Client: The target is a peptide ABC transporter permease from Bacillales, possibly just one domain of it: MKSRDIIYMIYNEIEQSVTSSGIEFREFINCLPVEPKHILLLASGYLGGDYHPELRLDYVRNEHLNDLYKENVYSYGDFCWVDFDEIGSLDQLEPHEKAELLYLGHYKQPLGNPFFEKLDNRFVYLAHDDGWFNRVFFKDINQSINMLRHLIPHKLTAYRRHVPPLSMDTGEQLMLLARDGILIELSRIIKARNSVEIPFTIIGQNMDFDDVYNNMERHKTKAKAEYWLVHCKNEWVIRMQKCGKE

The starting design is a 70-residue minibinder: GLHTLFVYDNDGKELAEVESDDKSKLAEYVKENPEKLKDAKFYVYINPDGNYKVFSADQEGLDFMGILLS

This is the structural model for those sequences.
């Protein structure tokens, strides 16, 4: 069963992408550390944008992004959004660049480089199943880390806890662990007066997200250690505990 | 209800916490306190319903935050 309290995340260092479940569209937008100029809607149900007749694609101008950010993406299915800097750049795209954009939107997979020089895009958001599953490319890996640094505090507001973002060092450590597929269980949070502890487990890369969620306990049983993301004494740290070796 | 702005440096250390019934006062605080906030990396806005939004502490982020908080 899908849950906002369980995050599964794979960091692909080669692609500079994070594939995840449990990070909804709203949470992506609220933790996005990059302010886009405009958004190109490569595949979308959003009806509030402008239309570019030669690309046959919709886009949202900077002054209307707030309306896009408020969108309820229920029933969108699969969609793909890309930021870009200048409206005029859409007119400057060569035919092969247009074809690569249309490929990205249709197949939810870049044909080559997901970053288009003439767009100067800083991210690509590939959503599946109304955004429950997504793959996000950031041109600057530090922005992926910064998003993760805010995502955990964002989720903790539902537990009536306000905490600062993860430190850069802790965010980096968590992202590096995500290379091997991490399952973060906010559902098992431990709250004390001056601390919170969130367990997570390295369970391996598994692109079958249904298997991950339906067999979660089996995947966790195979892990050699349990990790804890801990906020205490105004610091975030990752703590490891060995398991299954008694 | 009460609107809150947190300001953090790159290490995640809090530089400021500002609360107001008037969300435009949060944007004014940022403009009026450049020295205190010189090391800012992130602004985090929390509205009265508890909704969280991050802005980068650069000109683009400040511009977008000003629109949202007006």
């Amino acid at each position: 069963m899908k849950s906002r309290d369980i995050i599964y995340m794979i960091y692909n260092e080669i692609e500079q992408s994070v594939t995840s479940s449990g990070i909804e569209f709203r949470e992506f937008i609220n933790c996005l550390p990059v302010e886009p100029k405009h958004i190109l809607l490569l595949a979308s149900g959003y009806l509030g944008g402008d239309y570019h007749p030669e690309l046959r694609l919709d886009y949202v101008r900077n002054e209307h992004l707030n309306d896009l950010y408020k969108e309820n993406v229920y029933s969108y299915g699969d969609f793909c959004w890309v930021d870009f800097d200048e409206i005029g750049s859409l007119d400057q795209l060569e035919p092969h660049e247009k074809a690569e954009l249309l490929y990205l939107g249709h197949y939810k997979q870049p044909l080559g480089n997901p970053f288009f020089e003439k767009l100067d895009n800083r991210f690509v958001y590939l959503a599946h199943d109304d955004g429950w599953f997504n793959r996000v490319f950031f041109k600057d890996i530090n922005q992926s880390i910064n998003m993760l640094r805010h995502l955990i505090p964002h989720k903790l507001t539902a537990y009536r806890r306000h905490v600062p973002p993860l430190s850069m060092d802790t965010g980096e450590q968590l992202m590096l662990l995500a290379r091997d597929g991490i399952l973060i269980e906010l559902s098992r949070i431990i709250k004390a007066r001056n601390s919170v502890e969130i367990p997570f487990t390295i369970i391996g890369q598994n692109m079958d997200f249904d298997d991950v969620y339906n067999n979660m306990e089996r995947h966790k049983t195979k892990a050699k250690a349990e990790y804890w993301l801990v906020h205490c004494k105004n610091e975030w740290v990752i703590r490891m505990q060995k398991c299954g070796k008694e | 209800g009460l609107h809150t702005l947190f300001v953090y440096d790159n290490d995640g250390k809090e530089l400021a916490e500002v609360e107001s019934d008037d969300k435009s006062k949060l944007a004014e605080y940022v403009k009026e306190n450049p020295e205190k906030l010189k090391d800012a990396k992130f602004y985090v806005y929390i509205n009265p319903d508890g909704n969280y939004k991050v802005f980068s502490a650069d000109q683009e982020g400040l511009d977008f935050m000003g629109i949202l908080l007006s």

Where does it sit?

Consultant: Binder Val54 pairs backbones with target Asn30, while binder Phe42 and Tyr52 lie against the target helix bearing Arg149, His150 and His154. On one flank, binder Phe6 and Tyr8 meet the target's His162 loop; on the other, binder Phe64 meets target Glu35 and Tyr69. All structures and outcomes here are computed, with no binder made or tested. Each design is compared with the template, the best one so far.

Client: What does Y8W/K41H do? Binder Tyr8 hydrogen-bonds to target His162 and rests on Pro164 and Pro165, while binder Lys41 grazes target Asn146.

Consultant: Predicted binding is greatly reduced. Trp8 still covers the prolines and adds target Val163, but loses the hydrogen bond; His41 stays marginal. The missing hydroxyl may matter, though the substitutions are not separated.

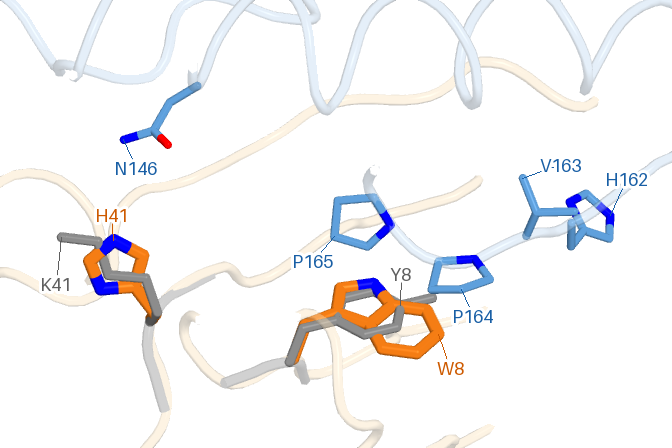
Y8W/K41H near target Asn146 and His162 to Pro165, with old side chains gray, new ones orange and target residues blue. These views use one predicted model apiece and draw its polar contacts as dashes; the description keeps to bonds found in a majority of the models.

Client: And Y8F/G61A? That changes the same tyrosine, plus a glycine just brushing target Glu35.

Consultant: Again, predicted binding is sharply reduced. The binder docks differently, with Phe8 against target Tyr103, His106 and Tyr107, and Ala61 making no lasting contact. Both replacements for Tyr8 lack its hydroxyl, which suggests an anchoring role, but each comes with another substitution.

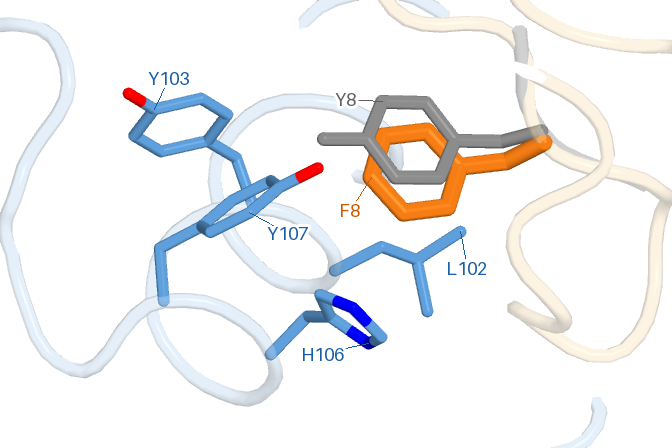
Y8F with target Tyr103, His106 and Tyr107, the old binder superimposed on the new pose.

Client: What about F42D? Binder Phe42 lies against target Asn146, Arg149 and His150.

Consultant: This leaves predicted binding much reduced. Asp42 forms a salt bridge with Arg149 and a hydrogen bond to His150, while binder Asn10 loses its backbone hydrogen bond to Arg149. The polar gains probably cannot repay the loss of a broad ring and the cost of stripping water from a carboxylate.

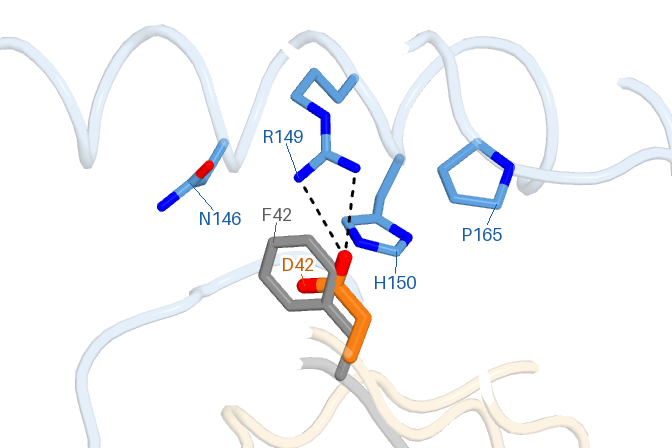
F42D beside target Asn146, Arg149 and His150.

Client: How does F6L fare, where binder Phe6 leans on target His162?

Consultant: Predicted binding is heavily reduced, and no reliable pose emerges. Leucine is hydrophobic too, so the flat ring may be what counts, either against the histidine or in supporting the binder's fold.

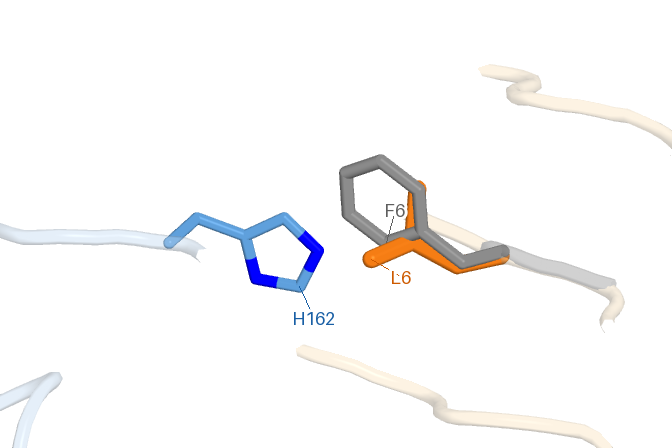
F6L placed on the template's pose, with target His162.

Client: Take D11P/Y52F. Binder Asp11 skims target Arg149 and Ser167. Binder Tyr52 hydrogen-bonds to target His150, bonds through its backbone to Asn30, and contacts Pro153 and His154.

Consultant: The pair greatly reduces predicted binding, and the binder's placement becomes uncertain. Phenylalanine lacks the hydroxyl, and proline could distort the loop beside binder Asn10. Either might be responsible.

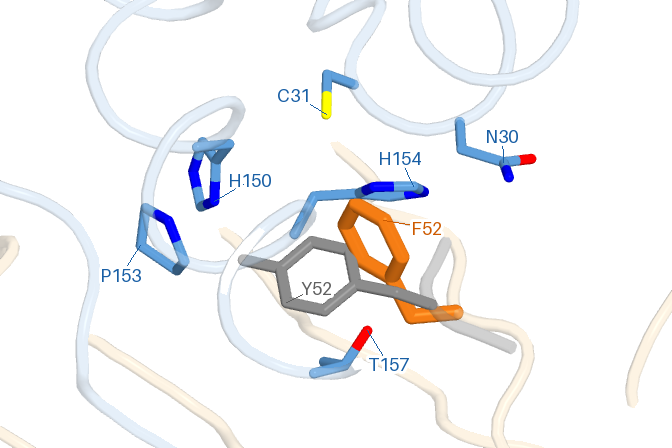
Y52F placed on the template's pose, with target Asn30, His150, Pro153 and His154.

Client: What of D11F/S56T, changing Asp11 along with a serine that lightly touches target Pro33 and Glu35?

Consultant: Predicted binding is essentially unchanged, so the starting design remains the template. Phe11 stays peripheral. Thr56 hydrogen-bonds to Glu35, and binder Asn10 pairs backbones with target Met168, but binder Asp58 now lies near Glu35. That repulsion may offset the gains.

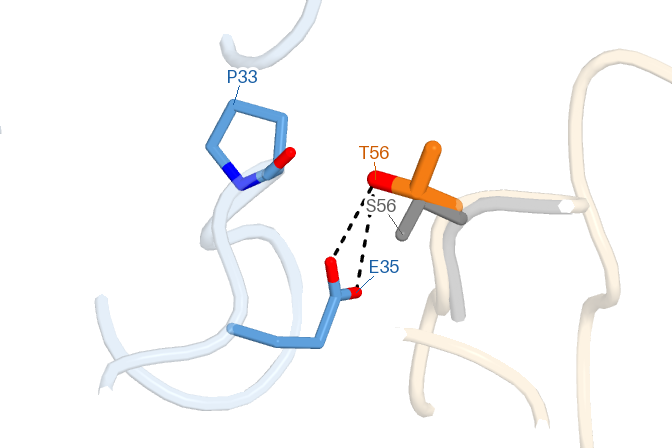
S56T beside target Pro33 and Glu35.

Client: And E60W/L68T? Binder Glu60 only brushes target Glu35 and Lys37, and binder Leu68 brushes target Asn66.

Consultant: Here predicted binding stays about level, and neither is kept. Trp60 settles against Glu35, binder Gln59 reaches target Val34 and Glu35, and Thr68 has no steady partner. Extra contact at this edge seems worth little.

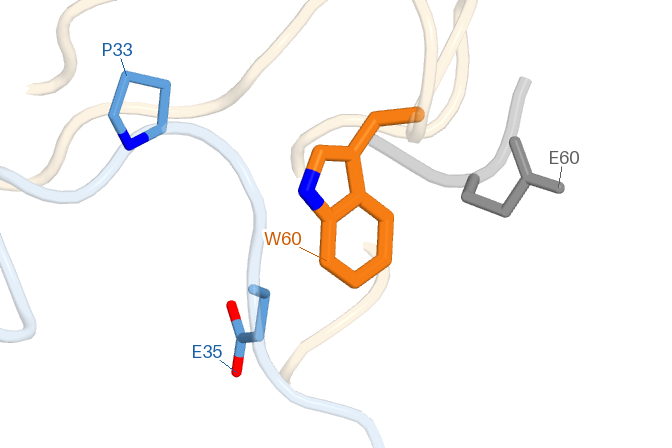
E60W with target Pro33 and Glu35, the old binder superimposed on the new pose.

Client: What happens with V54T? Besides pairing with target Asn30, binder Val54 nestles against target Cys31 and His150.

Consultant: Predicted binding is reduced. Thr54 keeps those contacts and adds a hydrogen bond to His150. Since the two side chains are similar in shape, this spot likely prefers a methyl to a hydroxyl that must shed water.

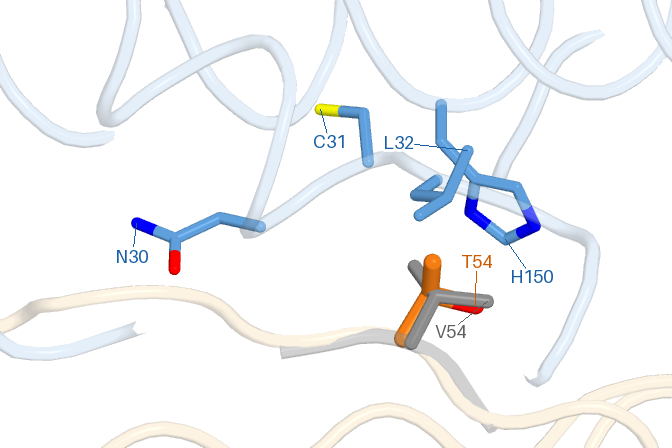
V54T among target Asn30, Cys31 and His150.

Client: And F64R? The binder's phenylalanine rests against target Glu35 and Tyr69.

Consultant: Predicted binding is improved, and this becomes the template. Arg64 forms a salt bridge with Glu35 and hydrogen-bonds to target Asn66 and the backbone of Asn62. Binder Glu60 also pairs with target Lys37, and binder Ser56 bonds to the backbone of target Pro33. A long cationic side chain plausibly suits this acidic, polar patch better than a ring.

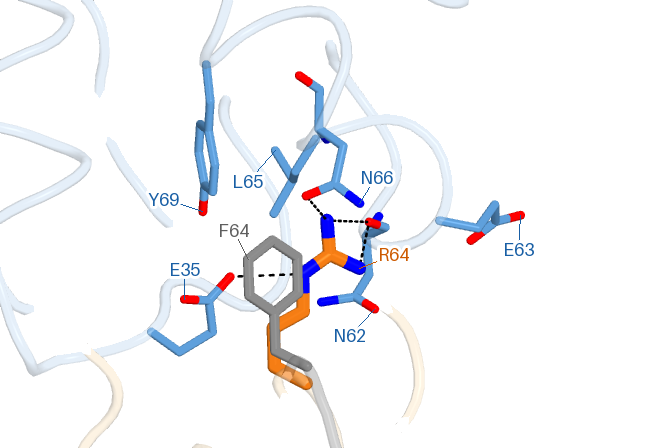
F64R with target Glu35, Asn62, Asn66 and Tyr69.

Client: What does F6Y/L68M do? Binder Phe6 lies on target His162, and binder Leu68 hardly reaches target Asn66.

Consultant: There is no appreciable change in predicted binding, so the template stands. Tyr6 only grazes His162, and Met68 makes no stable contact. Set beside leucine, this suggests that an aromatic ring at position 6 matters more than tight contact with the histidine.

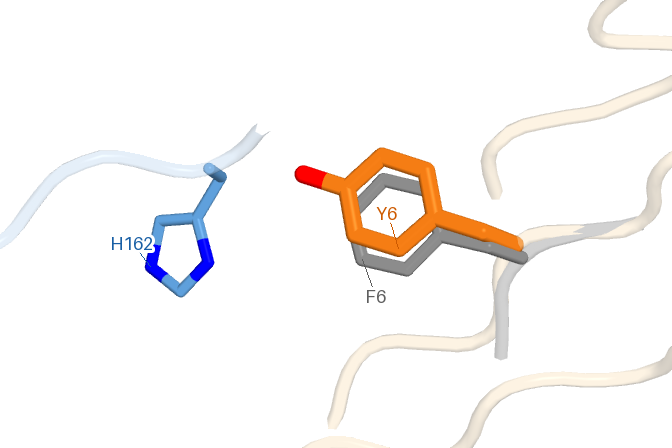
F6Y beside target His162.

Client: How about S56A? In this template, binder Ser56 sits against target Pro33 and bonds to its backbone through both backbone and side chain.

Consultant: Predicted binding is strongly reduced. The pose shifts, Ala56 holds no steady contact, and binder Phe42 comes off target Pro33 and Arg149. The hydroxyl probably pins this end of the strand, consistent with threonine being tolerated earlier.

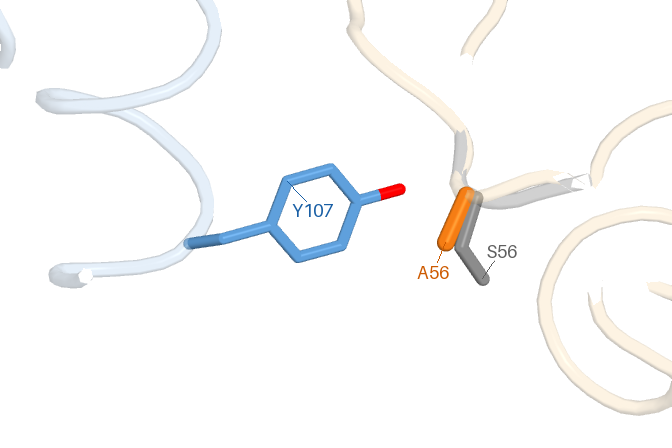
S56A with target Tyr107, the old binder superimposed on the new pose.

Client: And L69D/S70L, at the binder's tail, where neither residue has a steady target contact?

Consultant: Together they improve predicted binding, and both enter the template. Asp69 makes backbone hydrogen bonds with target Asn66 and Lys70, which Leu70 just brushes. Binder Leu68 now rests on Asn66, and binder Lys53 trades its salt bridge with target Glu35 for a bond to the backbone of Ile29. The tail seems to become anchored, though neither substitution can be credited alone.

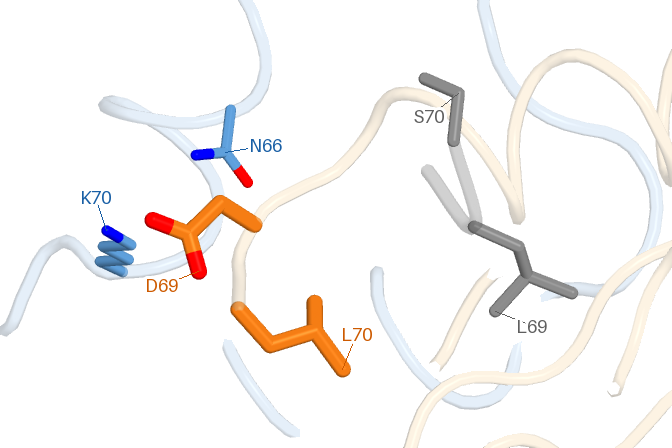
L69D/S70L with target Asn66 and Lys70, the old binder superimposed on the new pose.

Client: What about F6P/L70D? That replaces the ring on target His162 and the leucine skimming target Asn66 and Lys70.

Consultant: Predicted binding is severely reduced, with no dependable pose. Proline removes both the ring and a backbone NH, so it may disrupt the binder's first strand. Asp70 could contribute too.

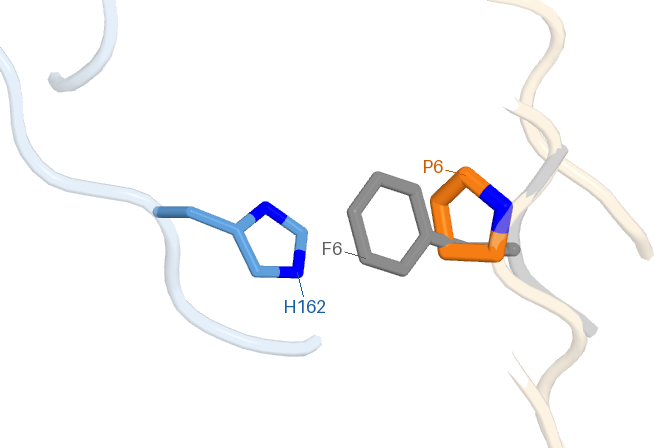
F6P placed on the template's pose, with target His162.

Client: And R64F? Binder Arg64 currently has a salt bridge with target Glu35 and a hydrogen bond to Asn62.

Consultant: The reversal reduces predicted binding. Phe64 finds no lasting contact, and the bonds from binder Ser56 to target Pro33 through the hydroxyl and from binder Glu60 to target Lys37 disappear. Arginine apparently helps organize this flank with either tail.

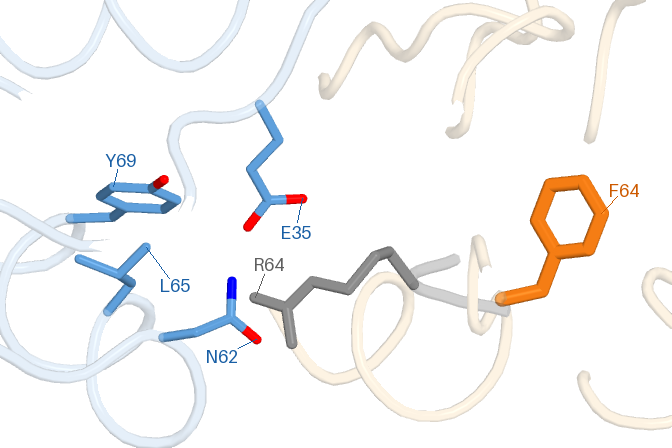
R64F with target Glu35, Asn62 and Tyr69.

Client: What does Y52V do? In the template, binder Tyr52 lies against target Cys31 and His154.

Consultant: Predicted binding is far reduced. Val52 contacts target Thr157 instead, and binder Leu68 leaves target Tyr69. Valine is probably too short to span the space the ring fills.

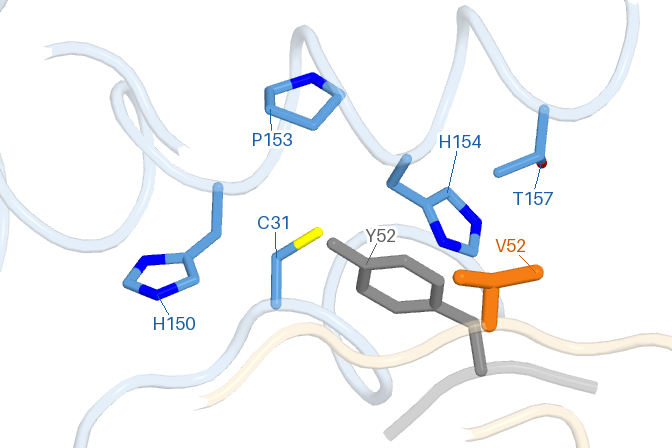
Y52V among target Cys31, His154 and Thr157.

Client: Which design comes out best overall?

Consultant: The one carrying F64R/L69D/S70L, with a confidently modelled interface and improved predicted binding over the start: GLHTLFVYDNDGKELAEVESDDKSKLAEYVKENPEKLKDAKFYVYINPDGNYKVFSADQEGLDRMGILDL

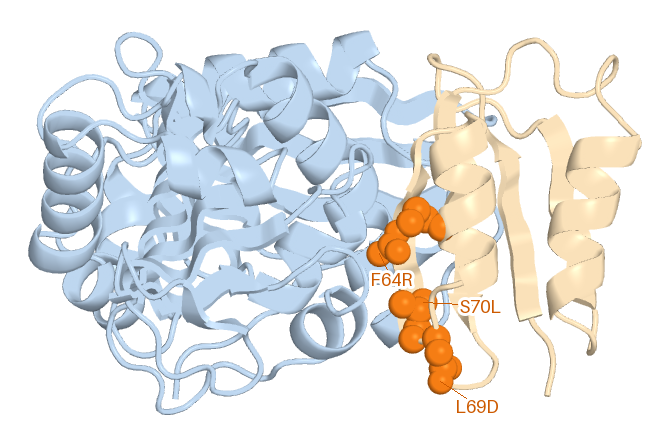
The final complex, with the target pale blue, the binder pale orange and side chains that differ from the start as orange spheres.

Client: So what does this target want from a binder?

Consultant: The predictions favor an aromatic and nonpolar center: binder Phe42 against target Arg149 and His150, Tyr52 against target Cys31 and His154, and Val54 pairing with target Asn30. At the target's His162 loop, they favor an aromatic ring at binder position 6 and, less certainly, tyrosine at 8. The other flank prefers polar groups: a small hydroxyl side chain at binder position 56 near target Pro33, arginine at 64 facing target Glu35, and the Asp69/Leu70 tail beside target Asn66 and Lys70. Binder positions 11, 60 and 68 look more permissive.

They disfavor shrinking the aromatic side chains, dropping the hydroxyl at 56, and putting polar groups at 42 or 54, even when these make new bonds. Proline at 6 or 11 is also suspect, though each appears only alongside another substitution.